The target is a glyoxalase/fosfomycin resistance/dioxygenase domain-containing protein from Tulasnella calospora MUT 4182, or possibly one domain of it.

Target sequence: MSSSSMVGLDHLGIEVPADSFDKVLKTYLTILGPLGVEERYRVANSDKRTVVGIGLATKPFLWLTESKADAVDPRPAHIAITADTRAQVDEFHKLAMEQGLKCNGTPGLREHYHPNYYGAFVIDQMGNNLEVVKHLPEEAA

The binder is a nanobody, starting from: DVQLQESGGGLVQAGGSLRLSCAASGSVSNFFTMGWWRQAPGKEREFVARIYSGGLTSLADSVKGRFTISIDSAENTLALQMNRLKPEDTAVYYCFARGFNDYWGQGTQVTVSS

Folding the sequences together gives this model.
Amino acid sequence: MSSSSMVGLDHLGIEVPADSFDKVLKTYLTILGPLGVEERYRVANSDKRTVVGIGLATKPFLWLTESKADAVDPRPAHIAITADTRAQVDEFHKLAMEQGLKCNGTPGLREHYHPNYYGAFVIDQMGNNLEVVKHLPEEAA
Amino acid sequence: DVQLQESGGGLVQAGGSLRLSCAASGSVSNFFTMGWWRQAPGKEREFVARIYSGGLTSLADSVKGRFTISIDSAENTLALQMNRLKPEDTAVYYCFARGFNDYWGQGTQVTVSS
């Protein structure tokens, strides 16, 4: 049972080109599906741009918003999501390869971060570096 | 630093086609996005097309269905295929690349006569 602080990253937002929004969303839900990530919230704002929150039942932590066609391109992000198991890391990468995404790091140990850091990295359609990572059980705070 | 050079502009009749190319002095794979913008006389520069490093493309509504953007990694070039050209497409077309820095080409004139 956790007694940790309420302070933390609540959610992250990314913009997705409107003419590819459904395609990108489907890819995200497919490759993050092994983690239990699903669409949790959807709204169209007053200018008809779609906003979708994806994540776990208790927390839609990643939000995709349709960008305007002439919007200034943001630099790509690095986004890492915690997995419960190494098998989830492996499946994330396998599904991403099946979706045609570019590998940016095969599932495996990254001991230069710490001895049990097990992660995989893929490049999404917009160039973001998506990572899924399994750590050892939490250290005592 | 990185230099971008456009080519392929010129005069074409309405309904015709042109293919613009943009050569980069550095590898095109090093950029987060590449694209094309254009500027007609008396108007502000406007977005035409963009390609992301992950392969996704996006086009302005005014050119969808007529223009196609692509990267040729072997030739180290960005291309814009422009079909069914209209007089309204007349402009100077600029290549743009965004990595850790932004780079613009010198521009190439496209003129579409009626």

Numbering runs sequentially along each chain, with no antibody scheme. The site brings together three mostly loop-rich stretches of the target: P17 to V24, A69 to P76, and I123 to G127. All structures and effects on binding here are computed, and none has been tested experimentally.

Step 1 makes L56I in the nanobody's CDR2 and R98S in CDR3. L56 rests against target P17, S20, V24 and Q125, with a backbone hydrogen bond to Q125, while R98 lies on V72 and bonds to the D73 backbone. Predicted binding is worse than that of the starting design. The variant cannot be placed reliably. Branching the leucine differently or shortening the arginine could each cost packing.

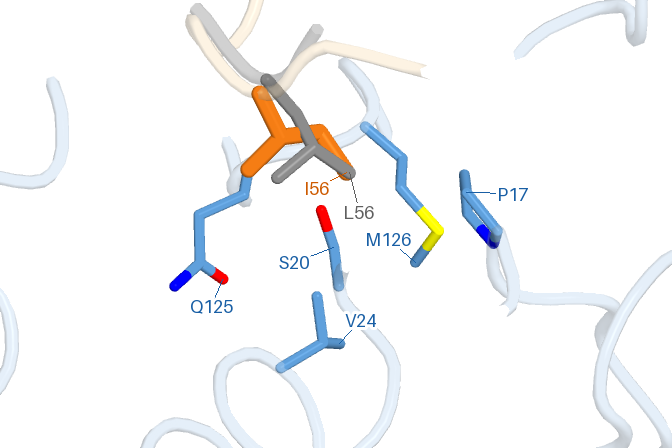
L56I beside target P17, S20, V24, Q125 and M126, with the old side chain gray, the new one orange and the target blue. Dashes in these pictures mark polar contacts in a single prediction; only those that persist from model to model count as bonds in the text.

Step 2 pairs S53T with G99R. In CDR2, S53 grazes target M126 and G127; in CDR3, G99 hydrogen-bonds through its backbone to target R75. The changes are predicted to impair binding. No dependable pose emerges, though an arginine beside R75 might be repelled, and threonine may crowd the CDR2 turn.

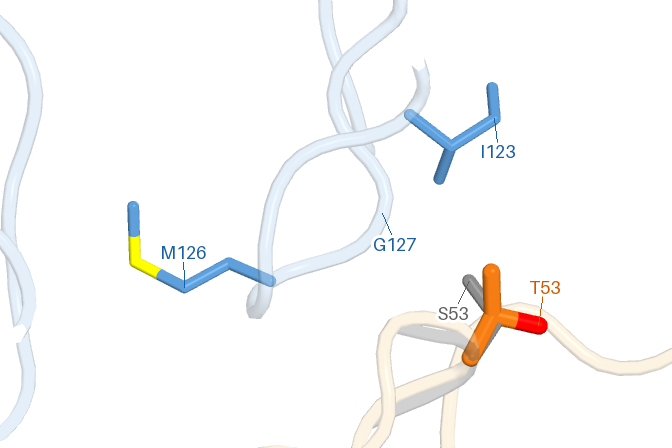
S53T with target I123, M126 and G127.

Step 3 brings G54N and S58N, both in CDR2. G54 skims target I123 through G127, and S58 brushes P17 and D19. The nanobody ends up binding worse in the prediction. Its placement is uncertain, but a glycine lying along a target turn may leave little room for a side chain.

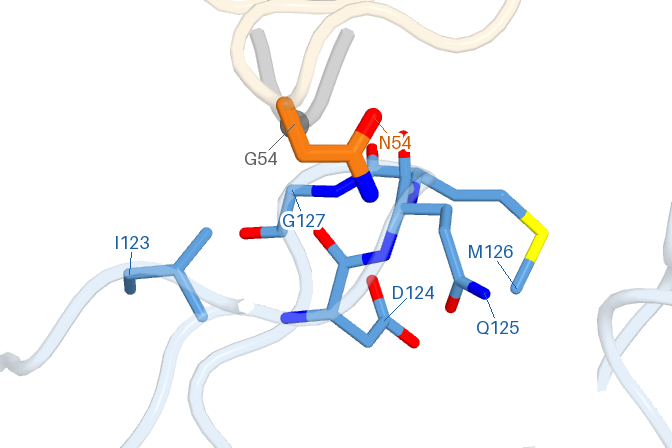
G54N, laid onto the earlier pose, with target I123 through G127.

Step 4 tries T33D in CDR1 and G55L in CDR2, where the old residues lightly touch target D73 and Q125, respectively. Computed binding is likely weaker than the starting design's. Again there is no trustworthy pose. Aspartate could repel D73, or leucine could strain a turn that suits glycine.

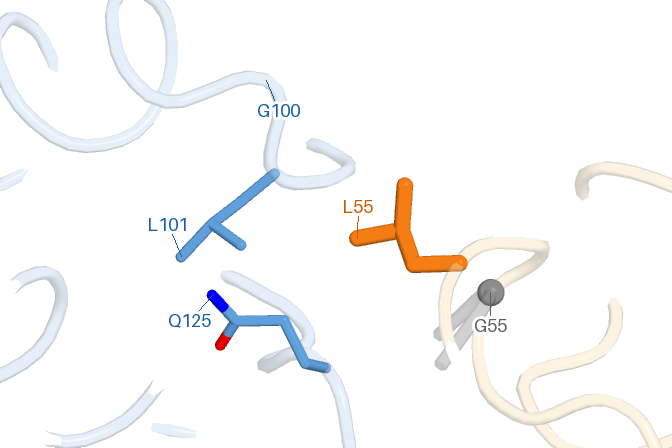
G55L with target G100, L101 and Q125.

Step 5 combines S53G and F100W. S53 has its faint contact with target M126 and G127, and F100, in CDR3, makes a backbone hydrogen bond to R75. Predicted binding is better, so this becomes the working design. G53 keeps the same light touch, and W100 only grazes R75. Elsewhere, the nanobody's R50 moves its hydrogen bond from the target's A71 backbone to that of V72, and Y52 now packs against V72 and bonds to its backbone. A small reseating of CDR2 may explain the gain, but I cannot assign it to either change.

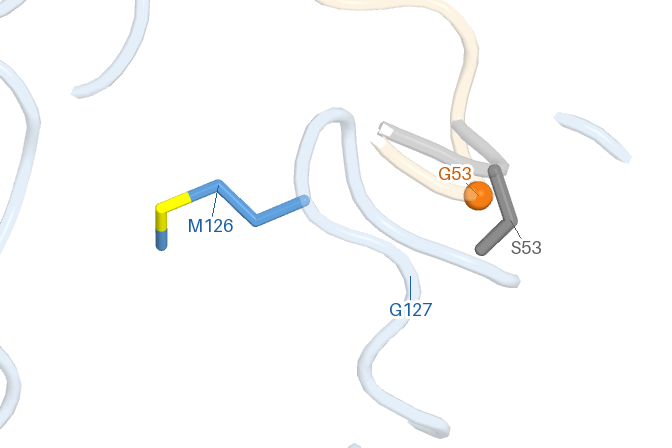
S53G with target M126 and G127.

Step 6 makes S29D and F32W in CDR1. S29 has no lasting target contact, while F32 lies against target R75 and P76. The pair boosts modeled binding and is carried forward. D29 stays clear of the target, W32 keeps the same partners, and the nanobody's G99 loses its bond to R75. A broader ring plausibly covers arginine and proline better, though the aspartate may contribute too.

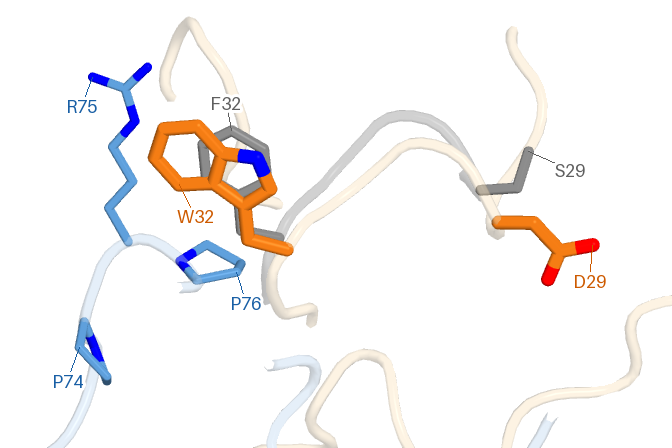
F32W and S29D, with target P74, R75 and P76.

Step 7 introduces Y52F and T57N in CDR2. Y52 sits against target P17, V72 and M126 and bonds to the V72 backbone; T57 makes a backbone hydrogen bond to S20. The nanobody is predicted to bind better, and both changes stay. F52 gives up the hydrogen bond but adds P74 to its packing, while N57 merely brushes D19 and S20. The nanobody's S58 picks up target A69, and its T33, R50 and R98 lose contacts with D73. My reading is that this greasy patch suits a plain aromatic ring, although Y52F is not tested alone.

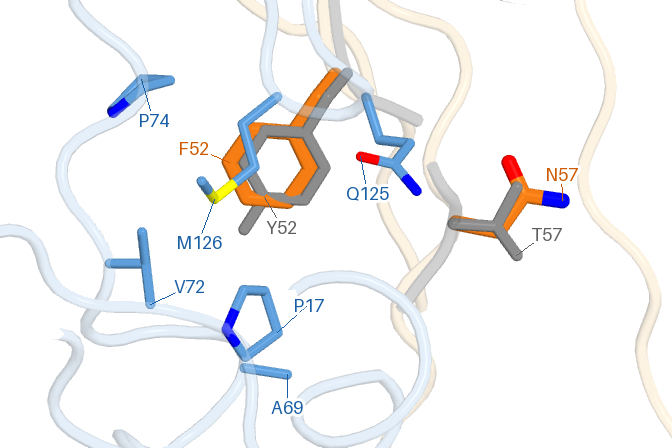
Y52F and T57N, with target P17, A69, V72, P74, Q125 and M126.

Step 8 makes R98K and G99E in CDR3. By now R98 only grazes target P74, and G99 has no persistent contact. Predicted binding likely exceeds that of the working design, and the pair is kept. K98 grazes P74 just as lightly, E99 finds no steady partner, and the nanobody's S58 slips off target A69. These contacts do not explain the improvement.

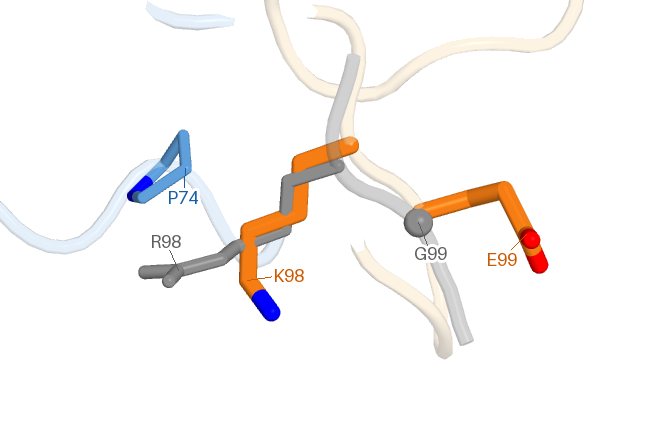
R98K and G99E, with target P74.

Step 9 tests R50K and L59I. R50, in CDR2, hydrogen-bonds to the backbone of target A69 and V72, and the L59 backbone bonds to D19. Computed binding is worse than that of the working design. K50 bonds to the A69 and A71 backbone, packs against A69 and D73, and forms a salt bridge with D73. I59 retains the D19 bond, but the nanobody's F52 loses target P74. The salt bridge may be poor compensation for that packing and for arginine's hold on V72.

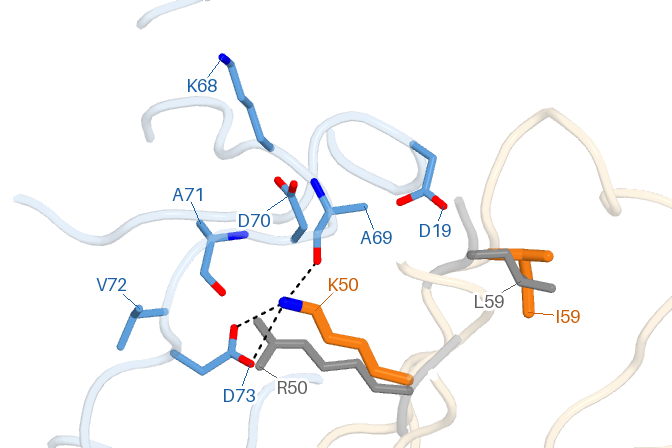
R50K and L59I, with target D19 and K68 through D73.

Step 10 couples W32F with L56T. W32 covers target P74, R75 and P76; L56 nestles among P17, S20, K23, V24 and Q125 and keeps its backbone bond to Q125. The changes are predicted to impair binding severely. No convincing complex forms. Since earlier designs dock with F32, I suspect the shorter, more polar threonine at 56, though both changes remove nonpolar surface.

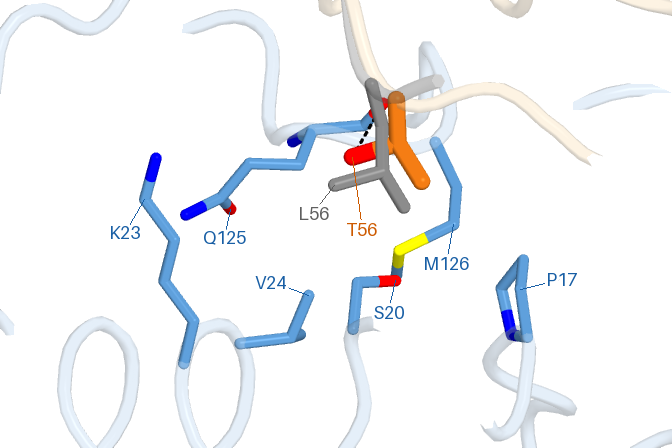
L56T with target P17, S20, K23, V24, Q125 and M126.

Step 11 makes T33P and L56V. T33 now leans on target P74, and L56 occupies the same hollow beside P17 and V24. The nanobody ends up with far worse predicted binding. There is no reliable pose to inspect, and proline could distort CDR1. Still, isoleucine, threonine and valine all branch at the beta carbon, so position 56 may need leucine's particular shape.

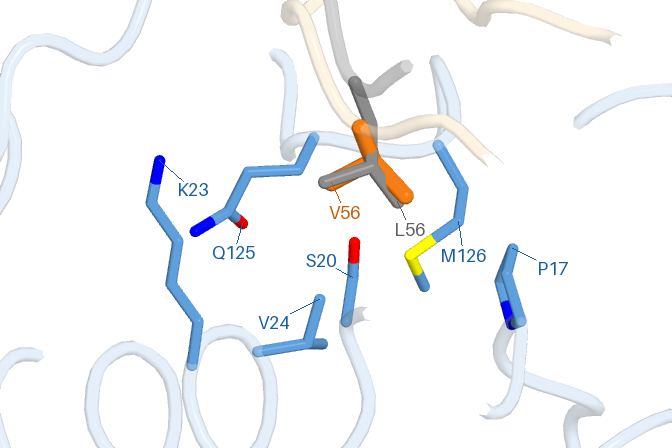
L56V with target P17, S20, K23, V24, Q125 and M126.

Step 12 pairs G54I with S58R. G54 still skims target I123 through G127, and S58 now hydrogen-bonds to D19. Modeled binding is likely far below the working design's. The variant has no settled placement. Arginine might complement D19 in charge, but either larger side chain could simply be too bulky here.

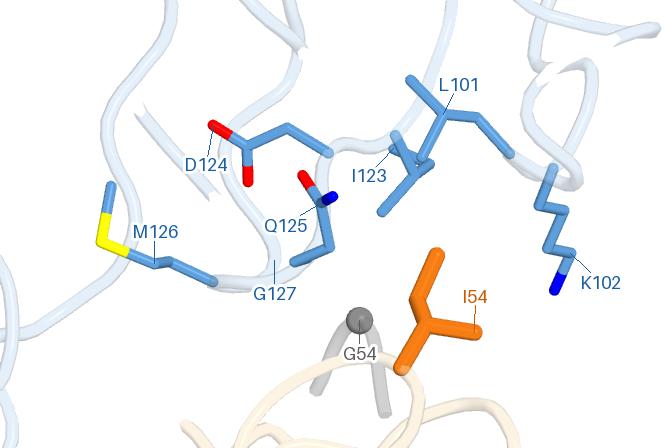
G54I with target L101, K102 and I123 through G127.

Step 13 makes G53S and L59V. G53 lightly touches target M126 and G127, and L59 bonds to D19 through its backbone. Predicted binding is on par with that of the working design, which stays unchanged. S53 and V59 reproduce those contacts, as one might expect from a glancing touch and a backbone bond. This suggests glycine at 53 is not essential.

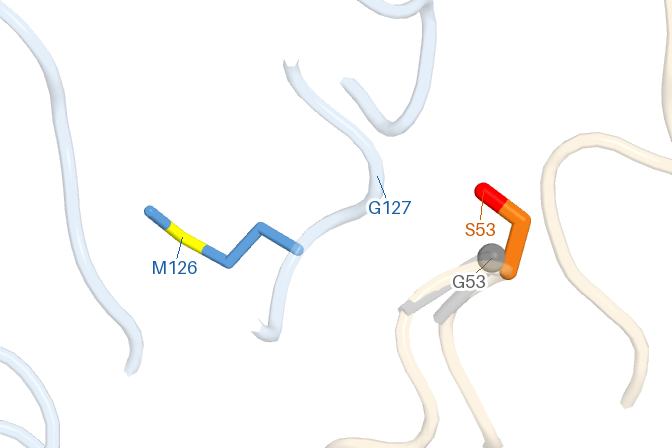
G53S with target M126 and G127.

Step 14 combines G54T and W100K. G54 lies along target I123 through G127, and W100 now packs against R75. Together they sharply impair computed binding. No credible pose results. Threonine may crowd the turn, while lysine replaces a ring suited to lying against arginine with a like charge.

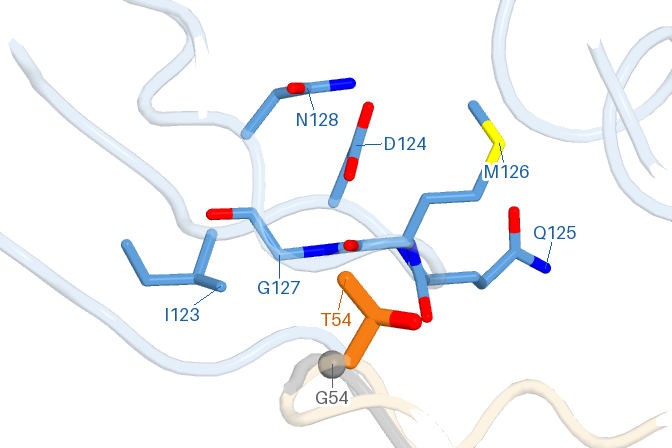
G54T, laid onto the earlier pose, with target I123 through N128.

Step 15 tries G54K and S58F, replacing the glycine beside target I123 through G127 and the serine bonded to D19. The nanobody is expected to bind far worse. The complex cannot be modeled with confidence. Phenylalanine has no hydroxyl to offer D19, and lysine fits the pattern of every side chain tried at 54 accompanying a loss, although always with a second change.

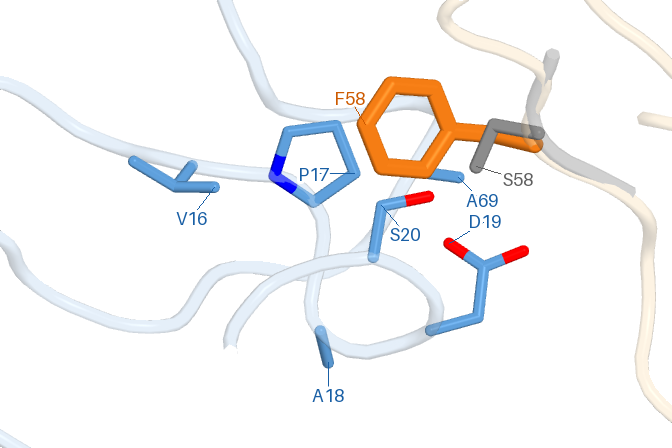
S58F, laid onto the earlier pose, with target V16 through S20 and A69.

The best design overall comes from step 8 and carries S29D, F32W, Y52F, S53G, T57N, R98K, G99E and F100W. Its interface is modeled with confidence, and its predicted binding is far better than the start's.

Final sequence: DVQLQESGGGLVQAGGSLRLSCAASGSVDNFWTMGWWRQAPGKEREFVARIFGGGLNSLADSVKGRFTISIDSAENTLALQMNRLKPEDTAVYYCFAKEWNDYWGQGTQVTVSS

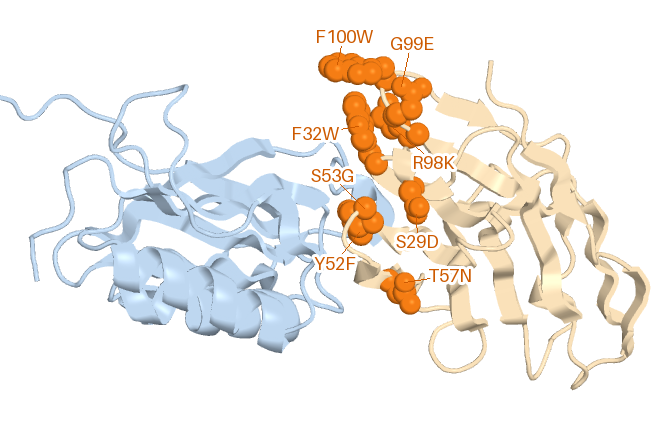
The final complex, with the target pale blue, the nanobody pale orange and the changed side chains as orange spheres.

Bearing in mind that the changes come in pairs, the predictions favor a nanobody that covers this target's prolines and neighboring nonpolar surface with well-fitted side chains. They favor leucine at 56 against target P17 and V24, phenylalanine at 52 among P17, V72, P74 and M126, and tryptophans at 32 and 100 over the loop around R75. The nanobody's T33 adds packing on P74, and its framework F47 rests on A69 and D70. The favored polar anchors are R50 to the target's A69 and V72 backbone, a small hydroxyl at 58 for D19, and backbone bonds from G55 and L56 to Q125 and from L59 to D19. Positions 53 and 59 appear to tolerate modest variation. The predictions argue against side chains at 54, bulk at 55 or 58, beta-branching at 56, positive charge at 99 or 100 near target R75, and trading R50 for a lysine merely to gain a salt bridge.